Scientist: The target is ferroxidase from Apocrita, possibly just one domain of it: MNLASNSVSADYRGVAEYRYKIHELTAATARAGTDSADLGASFYYRNIRLINFDKVSTETLESLSEKFDEIIEETTHLQEADVSYGDGVLTIKFGHDYGTYVINRQIPNQQIWLSSPTSGPKRYDFINGSWIYKHDGRALHELLNEEISNIVKSSVSFDECSYSIKAK

The starting minibinder is: MTEAEKEALRHNLEMYADYLEKNPSLDPSVIARFRRRAKVAADGGYREYFEVIDLFWELVDRRYR

Colleague: The structures and binding effects here are all computed, and none has been measured.

Scientist: What does Asn12→Ser do? In the binder's first helix, Asn12 hydrogen-bonds to the backbone of target Thr100.

Colleague: Predicted affinity is far lower, and the binder cannot be placed with confidence. A backbone partner has little freedom to move, so this site probably depends on asparagine's particular reach and shape.

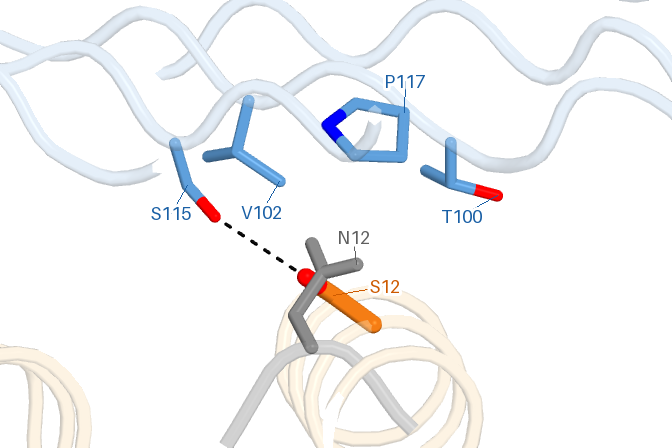
Asn12→Ser near target Thr100, Val102, Ser115 and Pro117, with the old side chain gray, the new one orange and target residues blue. These views use one predicted model apiece and draw its polar contacts as dashes; the text follows the consensus of the predictions, so the two can differ.

Scientist: In the binder's third helix, Tyr46 rests against target Val89 and hydrogen-bonds to Thr91. What about Tyr46→Asn?

Colleague: Computed binding goes down, and the binding geometry becomes uncertain. A small polar amide is likely a poor substitute for a ring covering the nonpolar valine.

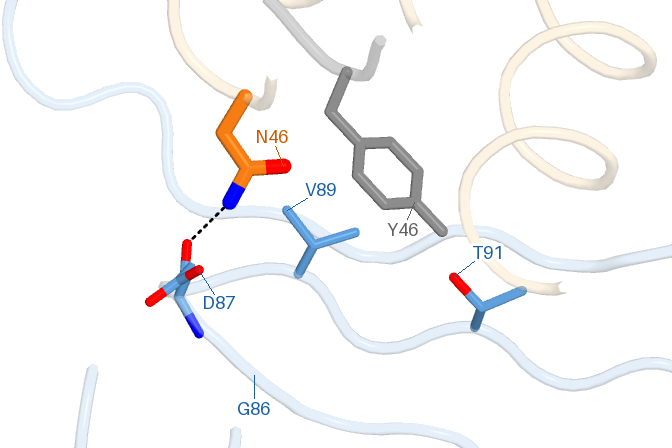
Tyr46→Asn beside target Asp87, Val89 and Thr91.

Scientist: Further along that helix, Trp57 lies against target Trp113, Pro121, Lys122 and Arg123. How does Trp57→Gln fare?

Colleague: It is predicted to be strongly deleterious, with no reliable placement. Glutamine presumably cannot replace the broad indole face that spans this patch.

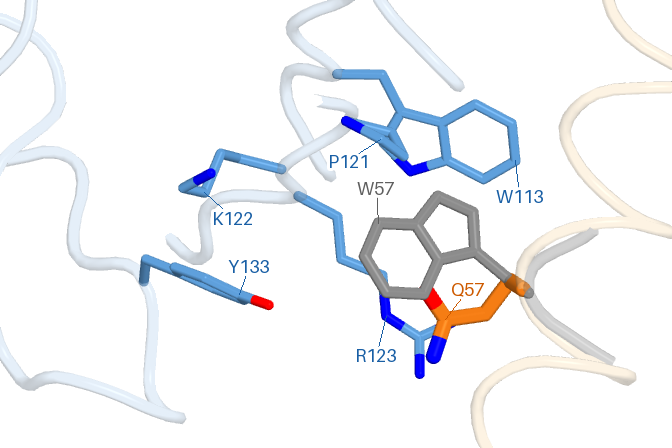
Trp57→Gln laid onto the earlier design's pose, near target Trp113, Pro121, Lys122 and Arg123.

Scientist: And Tyr46→Phe, back at the binder residue touching target Val89 and Thr91?

Colleague: Predicted affinity is higher, and this variant becomes the baseline. Phenylalanine stays against Val89 but gives up the hydrogen bond to Thr91. Taken with the asparagine result, that suggests the ring is what matters. The hydroxyl's bond may not repay the cost of pulling it out of water.

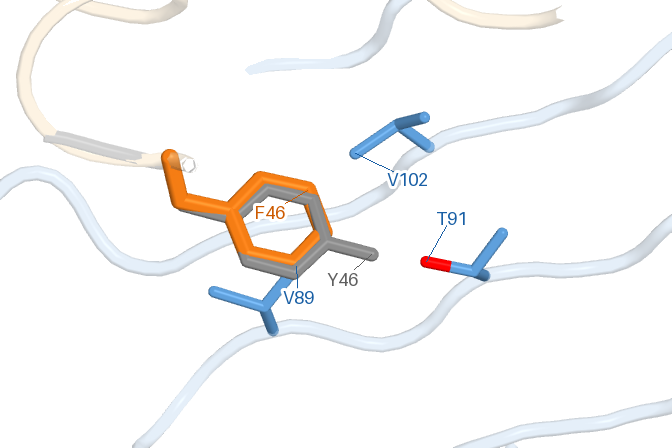
Tyr46→Phe beside target Val89, Thr91 and Val102.

Scientist: One turn away, the binder's Phe50 covers Val89, Val102 and Asn104 on the target's strands. What happens with Phe50→Asn?

Colleague: Computed binding drops sharply against the new baseline, and no dependable complex emerges. The valines offer an amide no side-chain hydrogen bonds, so the mutation probably removes hydrophobic burial without compensation.

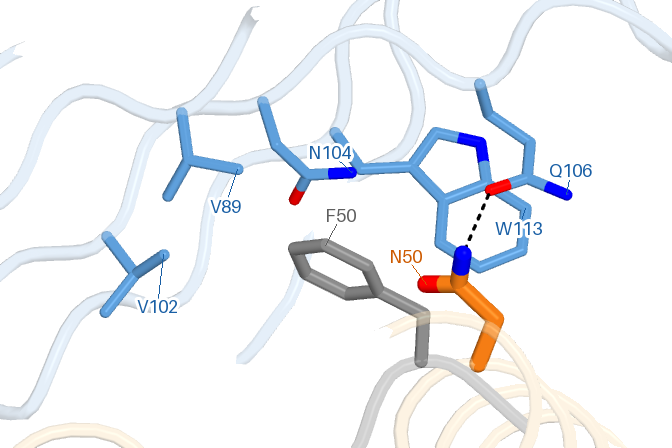
Phe50→Asn with target Val89, Val102, Asn104 and Trp113.

Scientist: What about Glu5→Arg in the first helix? Glu5 forms a salt bridge with target Lys93 in the starting design, though it has no persistent partner in this baseline.

Colleague: Predicted affinity falls a long way, and the binder's position is unresolved. A positive charge near Lys93 could be unfavorable, but the baseline's contacts don't explain so large a loss.

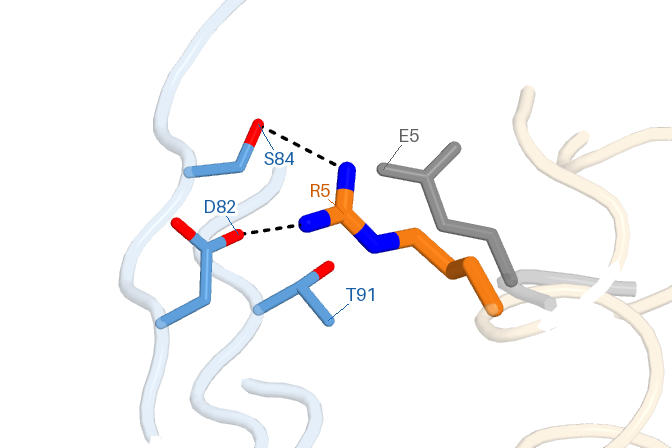
Glu5→Arg near target Asp82, Ser84 and Thr91.

Scientist: Suppose the binder's Asn12, with its bond to the target's Thr100 backbone, is changed by Asn12→Arg.

Colleague: That mutation is predicted to be highly deleterious and leaves the docking uncertain. Arginine can donate hydrogen bonds, but it is probably too long and bulky for this spot. Like serine, it lacks asparagine's dimensions.

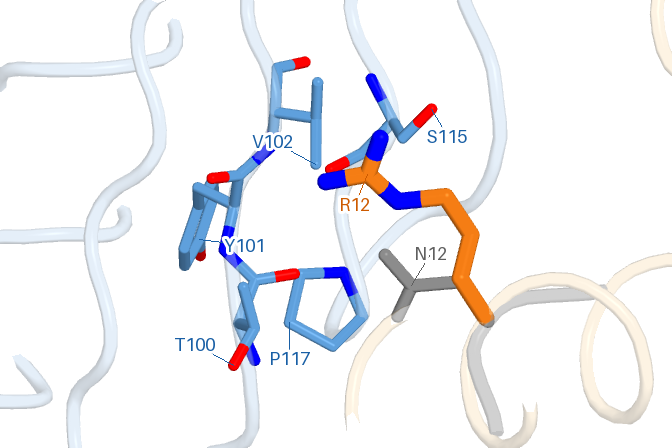
Asn12→Arg laid onto the earlier design's pose, near target Thr100, Val102, Ser115 and Pro117.

Scientist: Tyr16, also in the first helix, touches target Ser115, Gly120 and Pro121, and hydrogen-bonds to Ser115 and the Ser116 backbone. What does Tyr16→Arg give?

Colleague: Much lower predicted affinity, without a trustworthy structure. A flexible, charged chain seems unable to mimic a flat ring that lies along the target's loop and holds a hydroxyl in place.

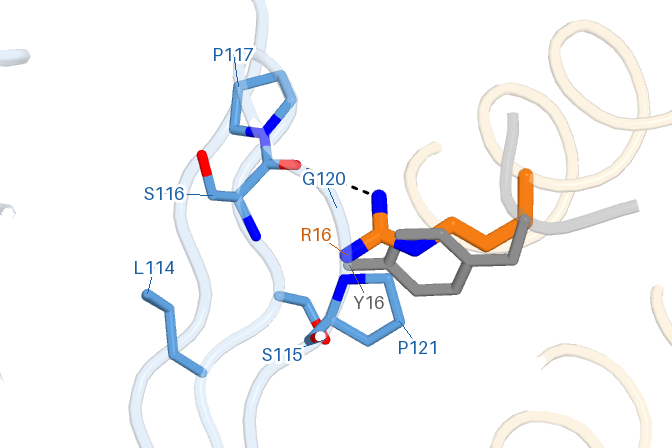
Tyr16→Arg with target Ser115, Ser116, Gly120 and Pro121.

Scientist: And Tyr16→Leu, replacing that same ring and its bonds to target Ser115 and Ser116?

Colleague: Computed binding goes down steeply, and the arrangement is again unclear. Hydrophobicity alone appears insufficient. Neither replacement shows whether the ring or the hydroxyl matters more, since each removes both.

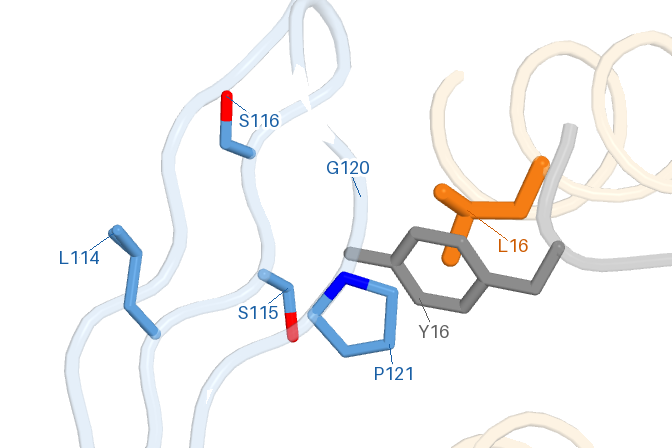
Tyr16→Leu with target Ser115, Ser116, Gly120 and Pro121.

Scientist: Near the end of the binder's third helix, Asp61 makes a salt bridge with target Arg123. How about Asp61→Thr?

Colleague: The predicted effect is severely deleterious. Threonine only grazes Arg123. Elsewhere, the binder's Tyr16 loses its hydrogen bond to target Ser115, and its Trp57 loses contact with target Trp113. The charge pair may steady the interface well beyond its own site.

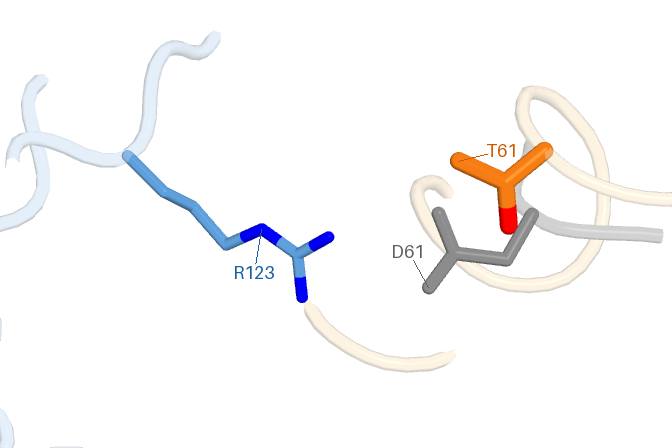
Asp61→Thr beside target Arg123.

Scientist: The binder's Ala8 sits against target Thr100 from the first helix. What comes of Ala8→Val?

Colleague: A large fall in computed binding, with no convincing placement. The helix may approach too closely here to fit a branched side chain, and valine also favors helices less than alanine does.

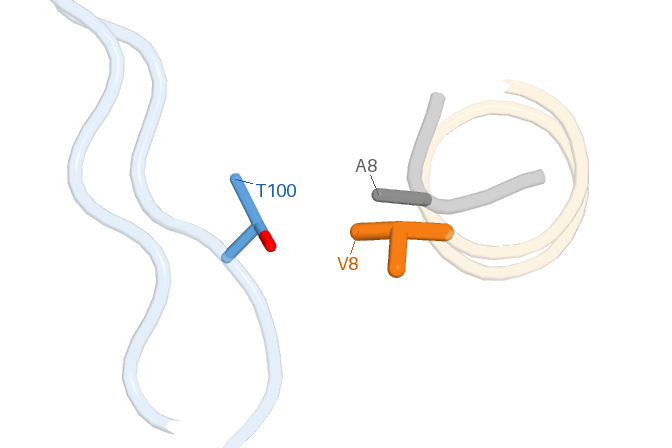
Ala8→Val beside target Thr100.

Scientist: What does Asp61→Asn do, at the binder's salt bridge to target Arg123?

Colleague: Predicted affinity is much lower, and the complex is poorly defined. Asparagine keeps nearly the same shape without the charge. Together with threonine, that points to the negative charge as the important feature.

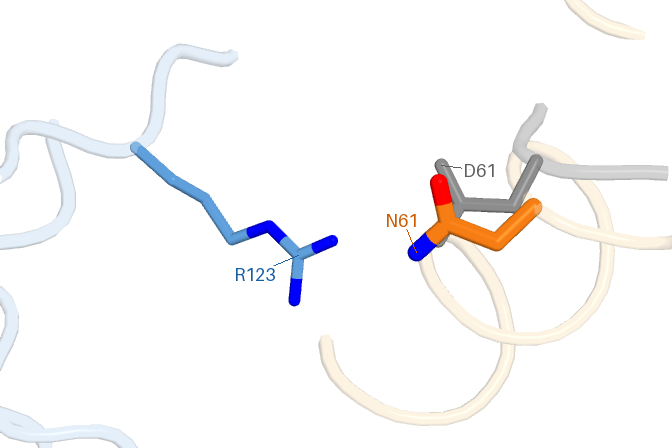
Asp61→Asn beside target Arg123.

Scientist: Val30, in the binder's second helix, makes no lasting contact with the target. What about Val30→Gly?

Colleague: It is predicted to be beneficial and joins Phe46 in the baseline. Gly30 has no regular target partner either, but the binder settles differently. Its Tyr49 gains packing against target Ser115, Phe50 against Trp113, and Ile53 against Pro121. Meanwhile, Tyr16 loses its hydrogen bond to target Ser115, and Trp57 leaves Trp113. The effect looks indirect, perhaps through an adjustment of the helices, and the contacts don't establish its cause.

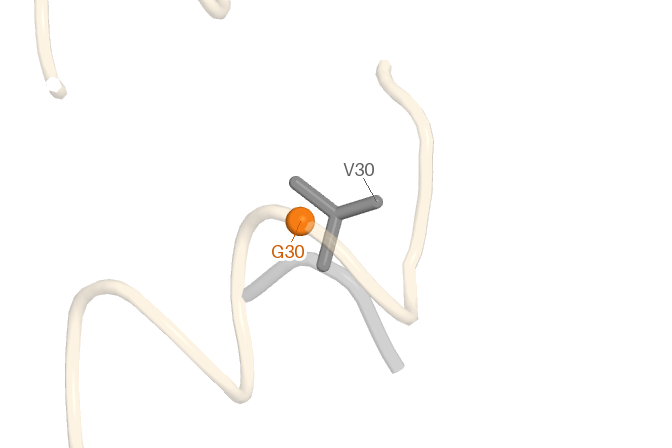
Val30→Gly with the old binder laid onto the new pose and no target residue close enough to draw.

Scientist: In the third helix, Ile53 now touches target Trp113 and Pro121. How does Ile53→Leu compare?

Colleague: It is predicted to be about neutral, so isoleucine stays. Leucine keeps Trp113 but not Pro121, and the binder repositions. Its Trp57 regains target Trp113, while Phe50 loses that contact and Ala8 loses Thr100. These exchanges may roughly cancel.

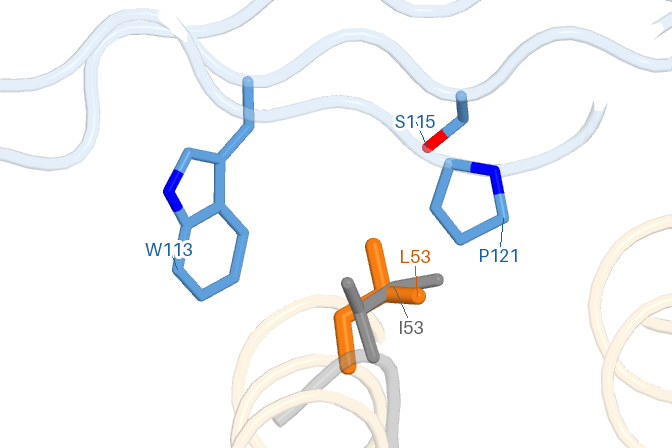
Ile53→Leu with target Trp113, Ser115 and Pro121.

Scientist: Tyr19, in the binder's first helix, hydrogen-bonds to the backbone of target Thr118. What happens with Tyr19→Met?

Colleague: Computed binding goes up, and Met19 is carried forward with Phe46 and Gly30. The hydrogen bond disappears, the binder moves, and methionine nestles against target Gly120. Glycine leaves the loop's backbone exposed, and a flexible nonpolar chain may fit that surface better than a rigid ring.

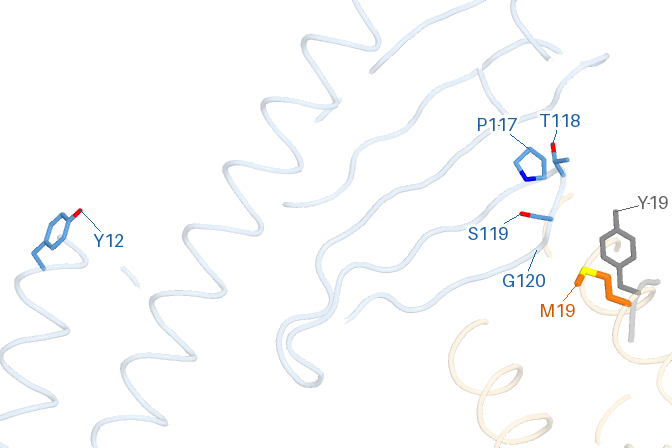
Tyr19→Met near target Pro117, Thr118, Ser119 and Gly120.

Scientist: And Ala4→Glu, near the binder's N-terminus, where the alanine has no consistent target contact?

Colleague: Predicted affinity is essentially unchanged, and the baseline keeps alanine. Glu4 lies against target Lys93 and forms a salt bridge with it, but the binder's Glu5 loses those same interactions. Glu4 also comes near the like-charged target Glu80. The bridge seems merely to change hands.

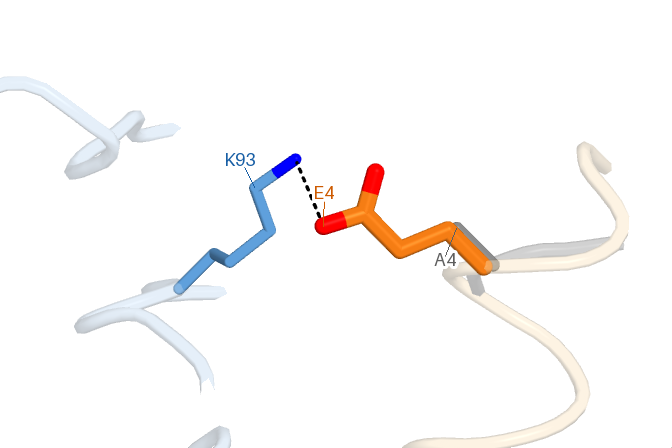
Ala4→Glu beside target Lys93.

Scientist: What about Asn12→Gln, at the binder residue bonded to the target's Thr100 backbone?

Colleague: Computed binding goes down heavily, so the mutation is dropped. Glutamine still makes that hydrogen bond, but the binder's Tyr16 loses its packing against target Ser115 and Ser116. The extra methylene may preserve the bond at the expense of the neighboring fit. With serine and arginine, this suggests that the exact length matters.

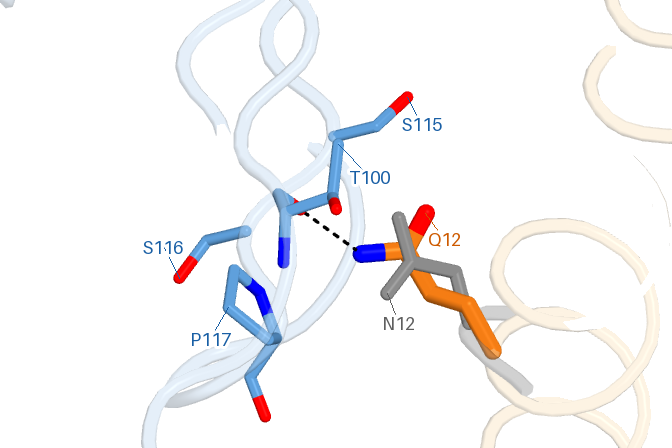
Asn12→Gln with target Thr100, Ser115, Ser116 and Pro117.

Scientist: Which design comes out best overall?

Colleague: The one combining Tyr19→Met, Val30→Gly and Tyr46→Phe. Its interface is modelled with confidence, and its predicted affinity is far higher than the starting design's.

Its sequence is: MTEAEKEALRHNLEMYADMLEKNPSLDPSGIARFRRRAKVAADGGFREYFEVIDLFWELVDRRYR

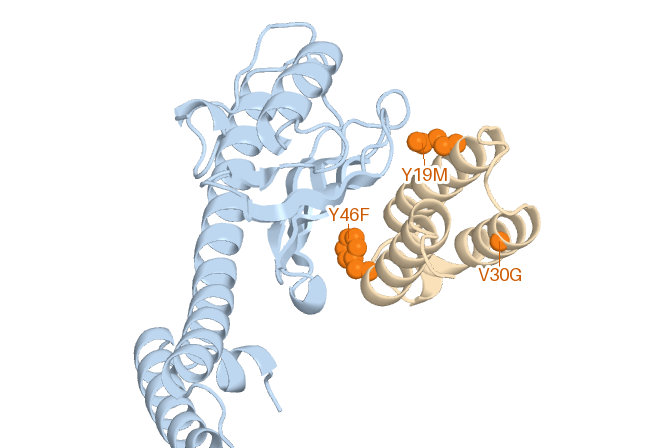
The final complex, with the target pale blue, the binder pale orange and side chains that differ from the start as orange spheres.

Scientist: So what does this target want from a binder?

Colleague: The predictions favor nonpolar coverage of its strands by the binder's third helix. That means Phe46 over target Val89 and Val102, Phe50 over those valines plus Asn104 and Trp113, and isoleucine or leucine at position 53 against Trp113. Binder Trp57 supplies a large aromatic face for target Pro121, Lys122, Arg123 and Tyr133.

From the first helix, they favor a close fit: small Ala8 against target Thr100, Asn12 bonded to that residue's backbone, Tyr16 along the Ser115 to Pro121 stretch, and flexible Met19 against Gly120. Acidic side chains suit both ends of the interface, with binder Glu5 facing target Lys93 and Asp61 facing Arg123. Away from the interface, glycine is preferred to valine at binder position 30.

They argue against replacing the binder's aromatics at 16, 46, 50 and 57 with the nonaromatic residues tried, enlarging Ala8, resizing Asn12, reversing Glu5's charge or neutralizing Asp61. Polar contacts are best judged by the surrounding fit, since computed binding rises at positions 19 and 46 even as a hydrogen bond is lost.